Engineer: How does an antibody grip a patch where greasy side chains lie among loops with polar backbone? It has to cover the first while offering hydrogen bonds to the second. Our target is the (S)-ureidoglycine aminohydrolase cupin domain-containing protein from Phlebopus sp. FC_14, possibly just one domain of it.

Target sequence: MPCHVKKAQSLFPTLTPVIHTFAIQELLGHAEKENPATFGIFTIDGGNPTSYNKLPFHGFVVVTEGQGFVEDLDKPGQSTTMEVGDILHVHPGTSFRWGSTTKCKGFYVHLKALGDPVFVNGLY

Starting antibody Fv: VH: EVQLVESGGNLVQPGGSLRLSCEVSGFTLKRFPMSWVRQAPGQGLEWLSIIKPDGKTHYAESVKDRFTISRPDSKNTLYLQMNSLRAEDTGTYFCARYELTTKEMKVVWGQGTTVTVSS VL: DIQMTQSPSSLSASVGDRVTITCQASQDVGQFLNWYQQKPGKAPKLLIYGGDFLATGVSSKFSGSGSGTHFTLTISSLQPEDIATYYCQQIYYKTLSFGGGTKVEIK

Structure prediction before any mutation:
């Protein structure tokens, strides 16, 4: 399959809630042994931040609207603002917290096989 | 207004079967995770089963292979089919609707229906 | 199934006391933990979701904390209307297990 374009902008209102103010949807990727990757989109509404303990893969985030923040939980109290166009890299094993005071959305890449569960809940 | 009304609880002998119903109003049943939870007399809450919006179902080990959750598309009713009933299945059975958004979580419960398994 | 262990199983406190109830999960459930209040003969009522988020319409006398495997529910000033049994429930795994409950009484 040479090129595949996924039209994502209209999908932002339909994302799956994870917990608190955070929602995602996986859109594209593959599960090949070499260089597995999953591309998705996210939204964060204003409110309580979300945390994750020890991410098991490389994660990359680009903000496309609004602003958010991220905190490395190994360096508590040091929060970094993320604005449109900013790029975040979360290394494997990192525990971190993220959120927004207003609203944030963008896209992410996880270096994991498409379909491997992460940021799931038992309800949906 | 969202409402859940359970029915079908009865006295039944060990080894018997019952089907519980949870009639819902004020919402489209298949859009929400739906669950059955029971409570033996004087005891705590025990989660039994869930049916998710995508139709996937899961069960507690204590009832797996004996109980079946369903929501036929032609009805606005959640069901719990209970087979091979045992004395320890005695209790009050609640249905619950979960709703999670990026703004809030709500859980709506029915009033419960009582099942007694006794010889 | 994920085991959820509540402590204590029962407690008795005076009006105005601060009450703390704990819930321990057998595996990491992240922030995916709900707290419920149940009064005799009634269905449960959601108090706290996501570990520390107050449910709509619930008094701020209730608060939750914790993540991972250890969680607490706090009642800032116990009143007669708070006599109930309190339950935790994890909502991370596909089996949505409850804790055994904590019965709260007034001495």
């Amino acid at each position: 399959m040479p090129c595949h374009v996924k039209k994502a902008q209209s999908l932002f209102p339909t994302l799956t809630p994870v917990i608190h103010t955070f929602a995602i949807q996986e859109l594209l990727g593959h599960a090949e042994k070499e260089n597995p990757a999953t591309f998705g989109i996210f939204t964060i509404d204003g409110g309580n931040p979300t945390s994750y303990n020890k991410l098991p893969f490389h994660g990359f985030v680009v903000v496309t609207e609004g602003q958010g923040f991220v905190e490395d939980l190994d360096k508590p109290g040091q929060s970094t603002t993320m604005e449109v166009g900013d790029i975040l890299h979360v290394h494997p094993g990192t525990s971190f917290r993220w959120g927004s005071t207003t609203k944030c959305k963008g896209f992410y890449v996880h270096l994991k096989a498409l379909g491997d569960p992460v940021f799931v809940n038992g309800l949906y | 207004e969202v409402q859940l009304v359970e029915s079908g609880g009865n006295l039944v002998q060990p080894g018997g079967s019952l089907r519980l119903s949870c009639e819902v109003s004020g919402f489209t049943l298949k859009r929400f995770p739906m669950s059955w939870v029971r409570q033996a007399p004087g005891q705590g809450l025990e989660w039994l089963s869930i049916i998710k919006p995508d139709g996937k179902t899961h069960y507690a080990e204590s009832v797996k292979d004996r109980f079946t959750i369903s929501r036929p598309d032609s009805k606005n009713t959640l069901y719990l089919q209970m087979n091979s009933l045992r004395a320890e299945d005695t209790g009050t059975y609640f249905c619950a609707r979960y709703e999670l958004t990026t703004k809030e979580m709500k859980v709506v419960w029915g009033q419960g229906t009582t099942v007694t398994v006794s010889s | 199934d994920i085991q959820m262990t509540q402590s204590p199983s029962s407690l008795s406190a005076s009006v105005g006391d601060r009450v703390t109830i704990t819930c321990q999960a057998s595996q990491d459930v992240g922030q995916f933990l709900n707290w419920y209040q149940q009064k005799p003969g009634k269905a449960p009522k959601l108090l706290i979701y996501g570990g520390d988020f107050l449910a709509t319409g619930v008094s701020s006398k209730f608060s939750g904390s914790g993540s991972g495997t250890h969680f607490t529910l706090t009642i800032s000033s116990l009143q007669p209307e708070d006599i109930a049994t309190y339950y935790c429930q994890q909502i991370y795994y596909k089996t949505l297990s409850f804790g055994g409950g904590t019965k709260v009484e007034i001495k």

Analyst: Every structure and outcome here is computed, with nothing measured in a lab. H: and L: mark the binder's heavy and light chains, and unprefixed residues are the target's. Numbering runs sequentially along each chain.

Engineer: What does H:L100V do?

Analyst: H:Leu100, in CDR-H3, rests against Pro17 and Tyr124, and its backbone hydrogen-bonds to Tyr124. The mutant shows a large predicted loss. No reliable pose emerges, so I can only suggest that shorter, beta-branched valine lacks reach or bends the loop.

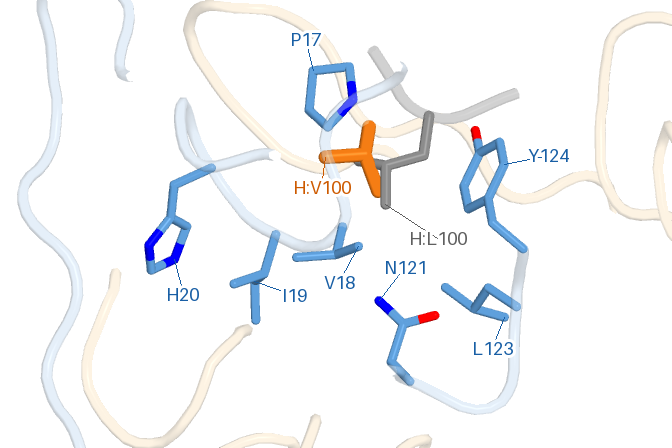
H:L100V near Pro17 and Tyr124, with the old side chain gray, the new one orange and target residues blue. Throughout, dashed lines are the polar contacts of just the one model drawn; the text follows the consensus of the predictions, so the two can differ.

Engineer: And H:P33W, in CDR-H1?

Analyst: H:Pro33 sits against Leu123 and Tyr124. Computed binding goes down sharply, leaving no trustworthy pose. Tryptophan may be too bulky here.

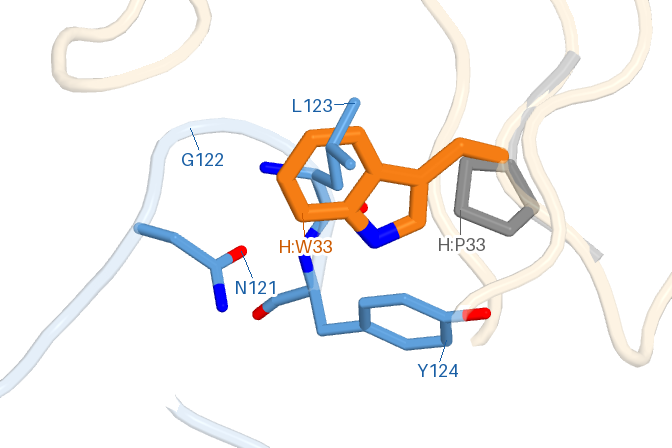
H:P33W laid onto the parent's pose, beside Leu123 and Tyr124.

Engineer: What about H:P33M?

Analyst: It replaces the same proline, and predicted affinity is far lower, again without a dependable pose. Since a flexible chain also fails, proline's compact shape or backbone constraint probably matters.

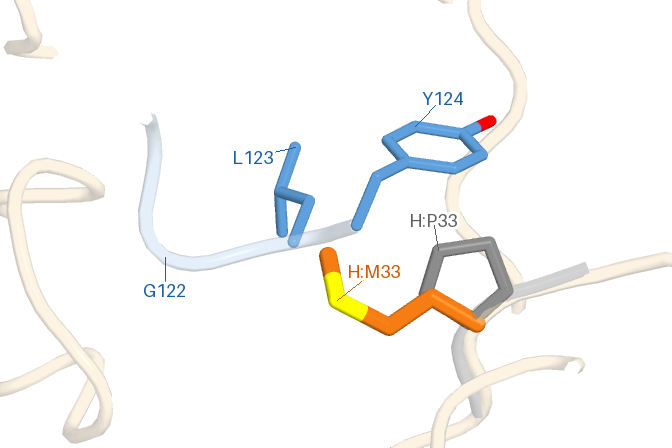
H:P33M laid onto the parent's pose, beside Gly122, Leu123 and Tyr124.

Engineer: How does H:P53R fare?

Analyst: H:Pro53, in CDR-H2, touches Tyr124. The predicted effect is positive, and this mutant becomes the parent sequence. Arginine keeps that contact, while L:Ile91 loses Leu123. The contacts don't explain the gain.

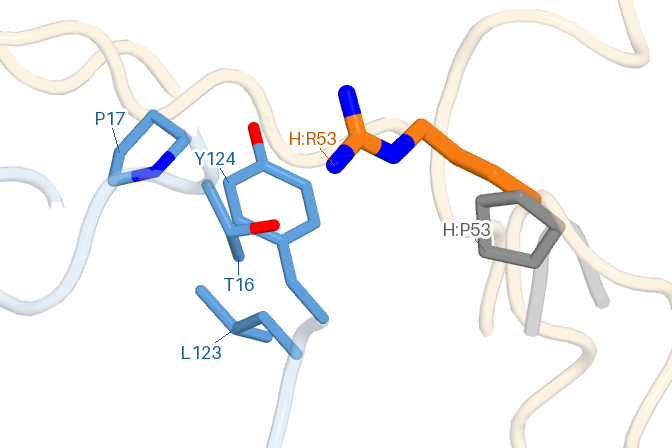
H:P53R with Pro17 and Tyr124.

Engineer: What happens with H:L100M + H:T102S + L:Y92H?

Analyst: H:Leu100 meets Pro17 and Tyr124, while H:Thr102 touches Thr21 and hydrogen-bonds to Asp45. L:Tyr92, in CDR-L3, lies against Val120 and pairs backbones with Gly122. The predicted gain is large, and all three mutations join the parent sequence.

H:Met100 now reaches Ile19 and His20 while holding Tyr124. The backbones of H:Ser102 and H:Lys103 bond to Asn48, and the lysine's salt bridge to Asp45 disappears. L:His92 keeps the tyrosine's contacts, adding Pro117, Val118 and a hydrogen bond to the Val120 backbone. H:Met105 also picks up Leu123. Broader packing and backbone bonding probably outweigh the lost charge pair, but no single mutation can take the credit.

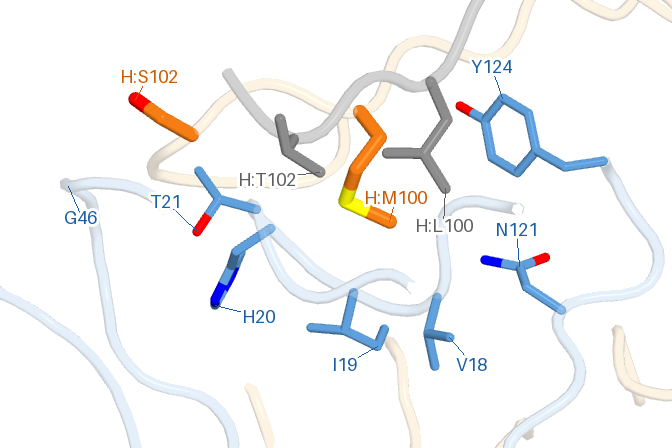
H:L100M + H:T102S near Ile19, His20, Thr21 and Tyr124.

Engineer: And L:G51L, in CDR-L2?

Analyst: L:Gly51 has no consistent target contact. Leucine is predicted to be advantageous and enters the parent sequence. It leans on Asn53, which gains a hydrogen bond with the L:Gly66 backbone and loses one with L:Ser67. The side chain plausibly fills unused space at the rim.

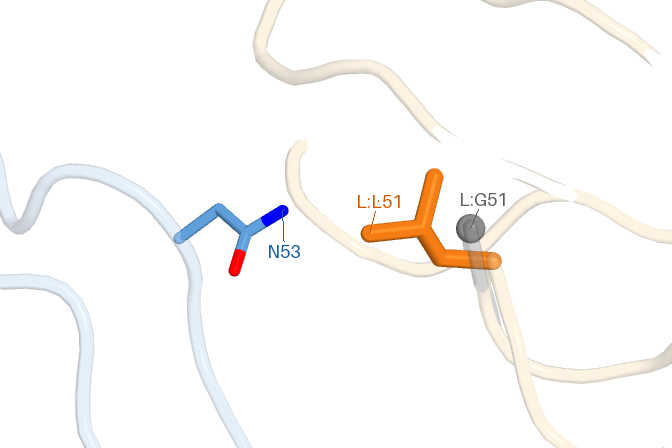
L:G51L beside Asn53.

Engineer: What about L:G30M, in CDR-L1?

Analyst: L:Gly30 only grazes Tyr52. Computed binding goes down, so glycine stays. Methionine reaches Tyr52, Pro56 and Val118, but L:Phe32 loses Ile19. The added contacts may come at the cost of disturbing the loop.

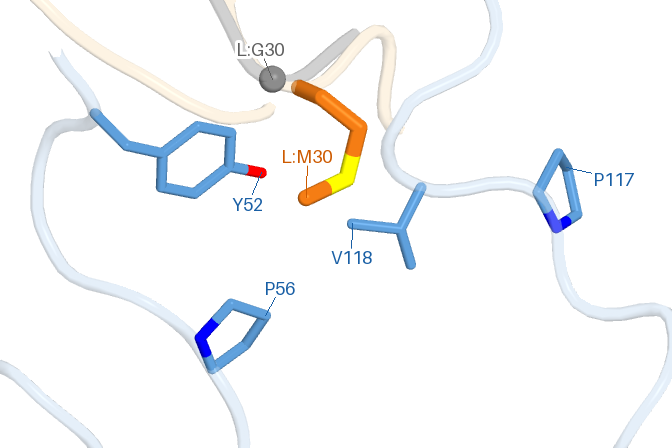
L:G30M with Tyr52, Pro56 and Val118.

Engineer: How about L:G30L + L:F53R + L:H92T?

Analyst: Besides that glycine, this replaces L:Phe53, which covers Ile19, His20 and Thr50, and L:His92, which engages Pro117, Val118, Val120 and Gly122. The predicted effect is strongly negative. The pose shifts: L:Leu30 meets Ser51 and Asn53, L:Arg53 bonds to the backbones of Pro17 and Val18, and L:Thr92 keeps only the Gly122 bond. The CDR-H3 bonds to Asn48 vanish. Losing both rings may be the cause, though the mutations can't be separated.

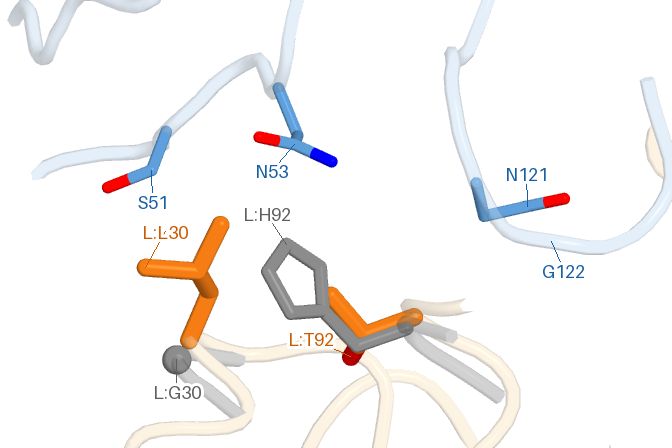
L:H92T + L:G30L near Ser51, Asn53 and Gly122, with the old binder laid onto the new pose.

Engineer: What does L:L96F do?

Analyst: L:Leu96, in CDR-L3, contacts Leu123. Predicted affinity is much lower. Phenylalanine touches Gly122 and Leu123, but H:Ile50 and H:Met105 both lose Leu123. The larger ring probably crowds a pocket that the two chains share.

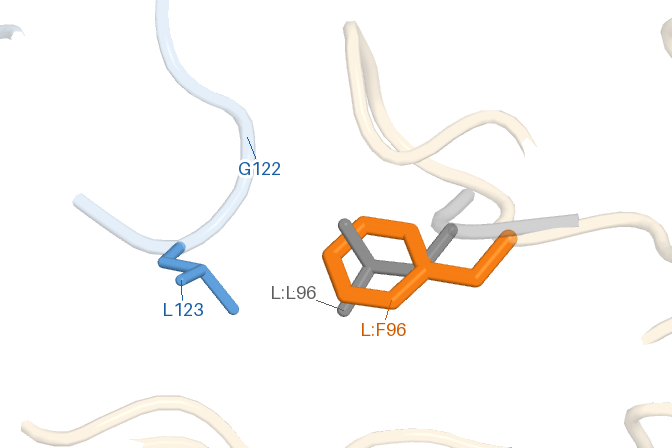
L:L96F beside Gly122 and Leu123.

Engineer: And L:D52H?

Analyst: L:Asp52, in CDR-L2, just brushes Ser51. The mutation is predicted to be very damaging. Histidine hydrogen-bonds to Ser51, yet CDR-H3 loses contacts with His20, Asn48 and Leu123. One local bond may be bought with poorer seating elsewhere.

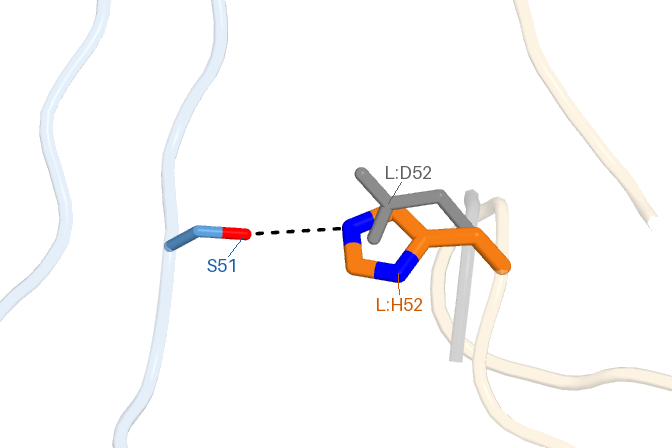
L:D52H beside Ser51.

Engineer: What comes of L:H92F + L:K94T + L:L96V?

Analyst: L:His92 bonds to the backbones of Pro117, Val120 and Gly122, L:Lys94 skims Gly122, and L:Leu96 meets Leu123. Computed binding goes down steeply. L:Phe92 hardly reaches the target, L:Thr94 remains marginal, and L:Val96 touches Gly122 and Leu123. Phenylalanine lacks histidine's hydrogen-bonding nitrogens, which is a plausible cause, but this mutant doesn't isolate it.

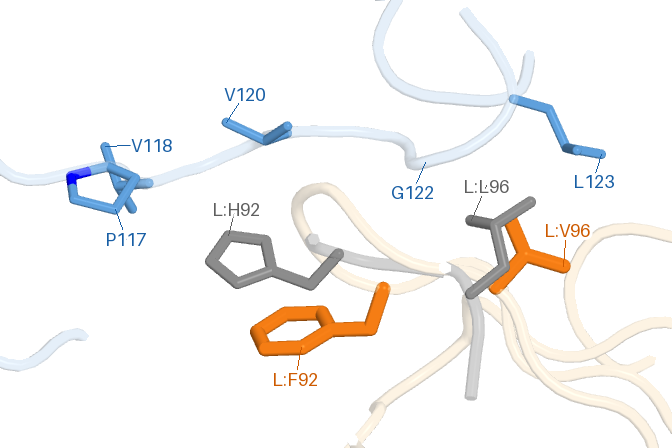
L:H92F + L:L96V with Pro117, Val120, Gly122 and Leu123.

Engineer: And H:K52V + H:R53D + H:E99A?

Analyst: H:Lys52 lies along Leu123 and Tyr124, bonding to the latter's backbone. H:Arg53 also contacts Tyr124, and H:Glu99 only brushes it. There is a large predicted loss, with no credible pose to inspect. Tyr124 ends the chain shown, so swapping two positive side chains for a neutral and an acidic one may be unfavorable near its carboxylate.

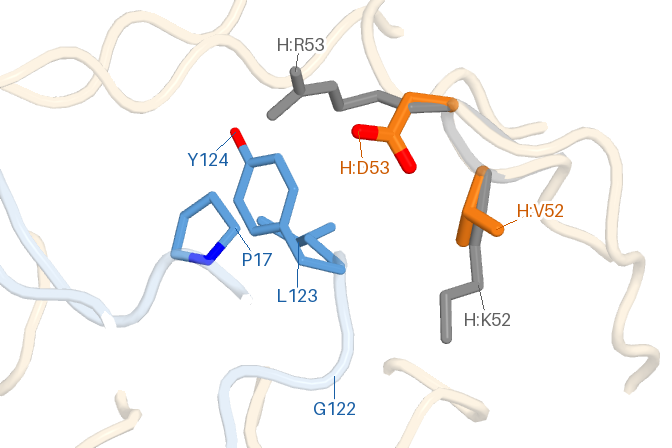
H:R53D + H:K52V laid onto the parent's pose, near Leu123 and Tyr124.

Engineer: What does L:F32G do?

Analyst: L:Phe32, in CDR-L1, spans Val18, Ile19, Phe119, Val120 and Asn121. Predicted affinity is far lower. Glycine makes no lasting contact, and L:Phe53 loses Ile19 and Thr50. The ring seems to bridge two target segments and support neighboring packing.

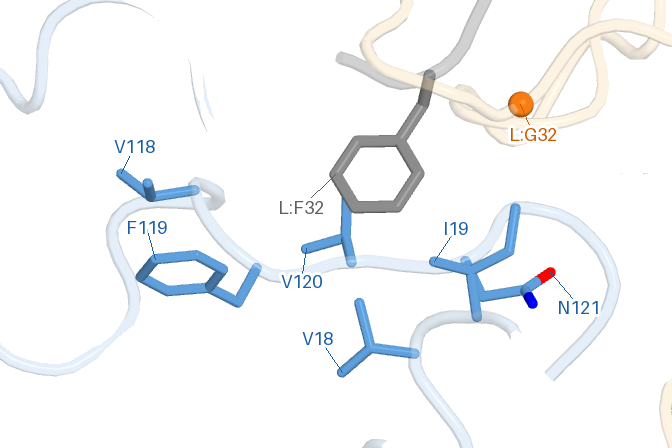
L:F32G with Val18, Ile19, Phe119, Val120 and Asn121.

Engineer: And L:F32Y?

Analyst: This adds a hydroxyl to the same bridging ring. It is predicted to be severely damaging. Tyrosine keeps Val18 and Ile19 but loses Phe119, Val120 and Asn121, suggesting a snug site with no room for a polar tip.

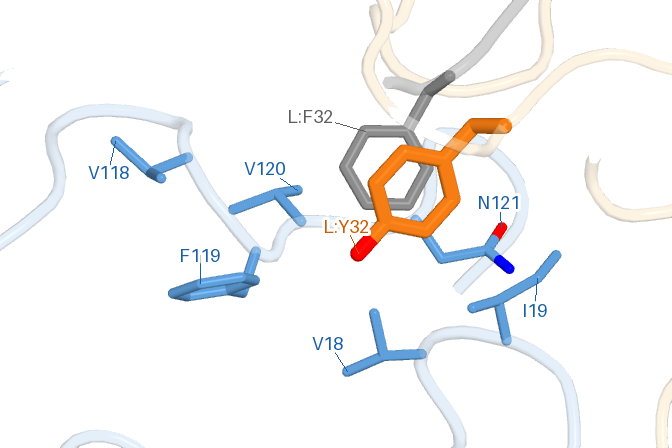
L:F32Y with Val18, Ile19, Phe119, Val120 and Asn121.

Engineer: Which design comes out best overall?

Analyst: The one carrying H:P53R + H:L100M + H:T102S + L:G51L + L:Y92H. Its predicted affinity is far higher than the starting design's, and its interface is modelled with confidence.

Final sequence: VH: EVQLVESGGNLVQPGGSLRLSCEVSGFTLKRFPMSWVRQAPGQGLEWLSIIKRDGKTHYAESVKDRFTISRPDSKNTLYLQMNSLRAEDTGTYFCARYEMTSKEMKVVWGQGTTVTVSS VL: DIQMTQSPSSLSASVGDRVTITCQASQDVGQFLNWYQQKPGKAPKLLIYGLDFLATGVSSKFSGSGSGTHFTLTISSLQPEDIATYYCQQIHYKTLSFGGGTKVEIK

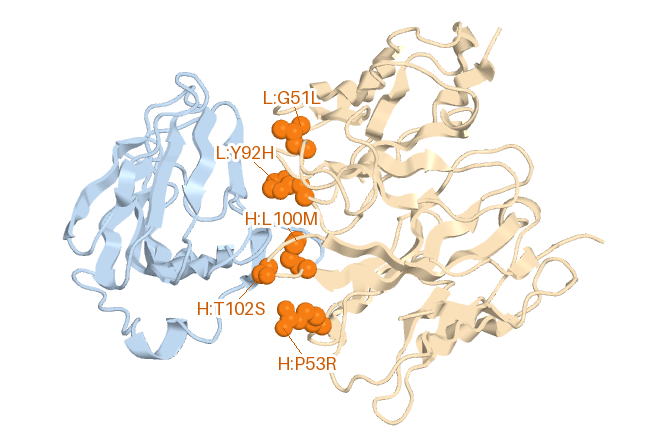
The whole final complex, with the target pale blue, the binder pale orange and side chains that differ from the start as orange spheres.

Engineer: So what does this target want from a binder?

Analyst: The predictions favor a close fit around Leu123 and Tyr124, made by compact H:Pro33, hydrophobic H:Ile50, H:Met105 and L:Leu96, aromatic H:Tyr98, and long, positive H:Lys52 and H:Arg53. They favor L:Phe32 bridging Val18 and Ile19 to the segment around Val120, with L:Phe53 alongside and L:Leu51 against Asn53. H:Met100, H:Ser102 and L:His92 are favored as a set, supplying flexible packing, a backbone bond to Asn48 and a ring that can hydrogen-bond.

They disfavor bulk at H:Pro33, L:Gly30 or L:Leu96, valine at H:100, histidine in place of L:Asp52, and removing or hydroxylating the L:Phe32 ring. A new contact is expected to be a poor trade when it loosens this core packing.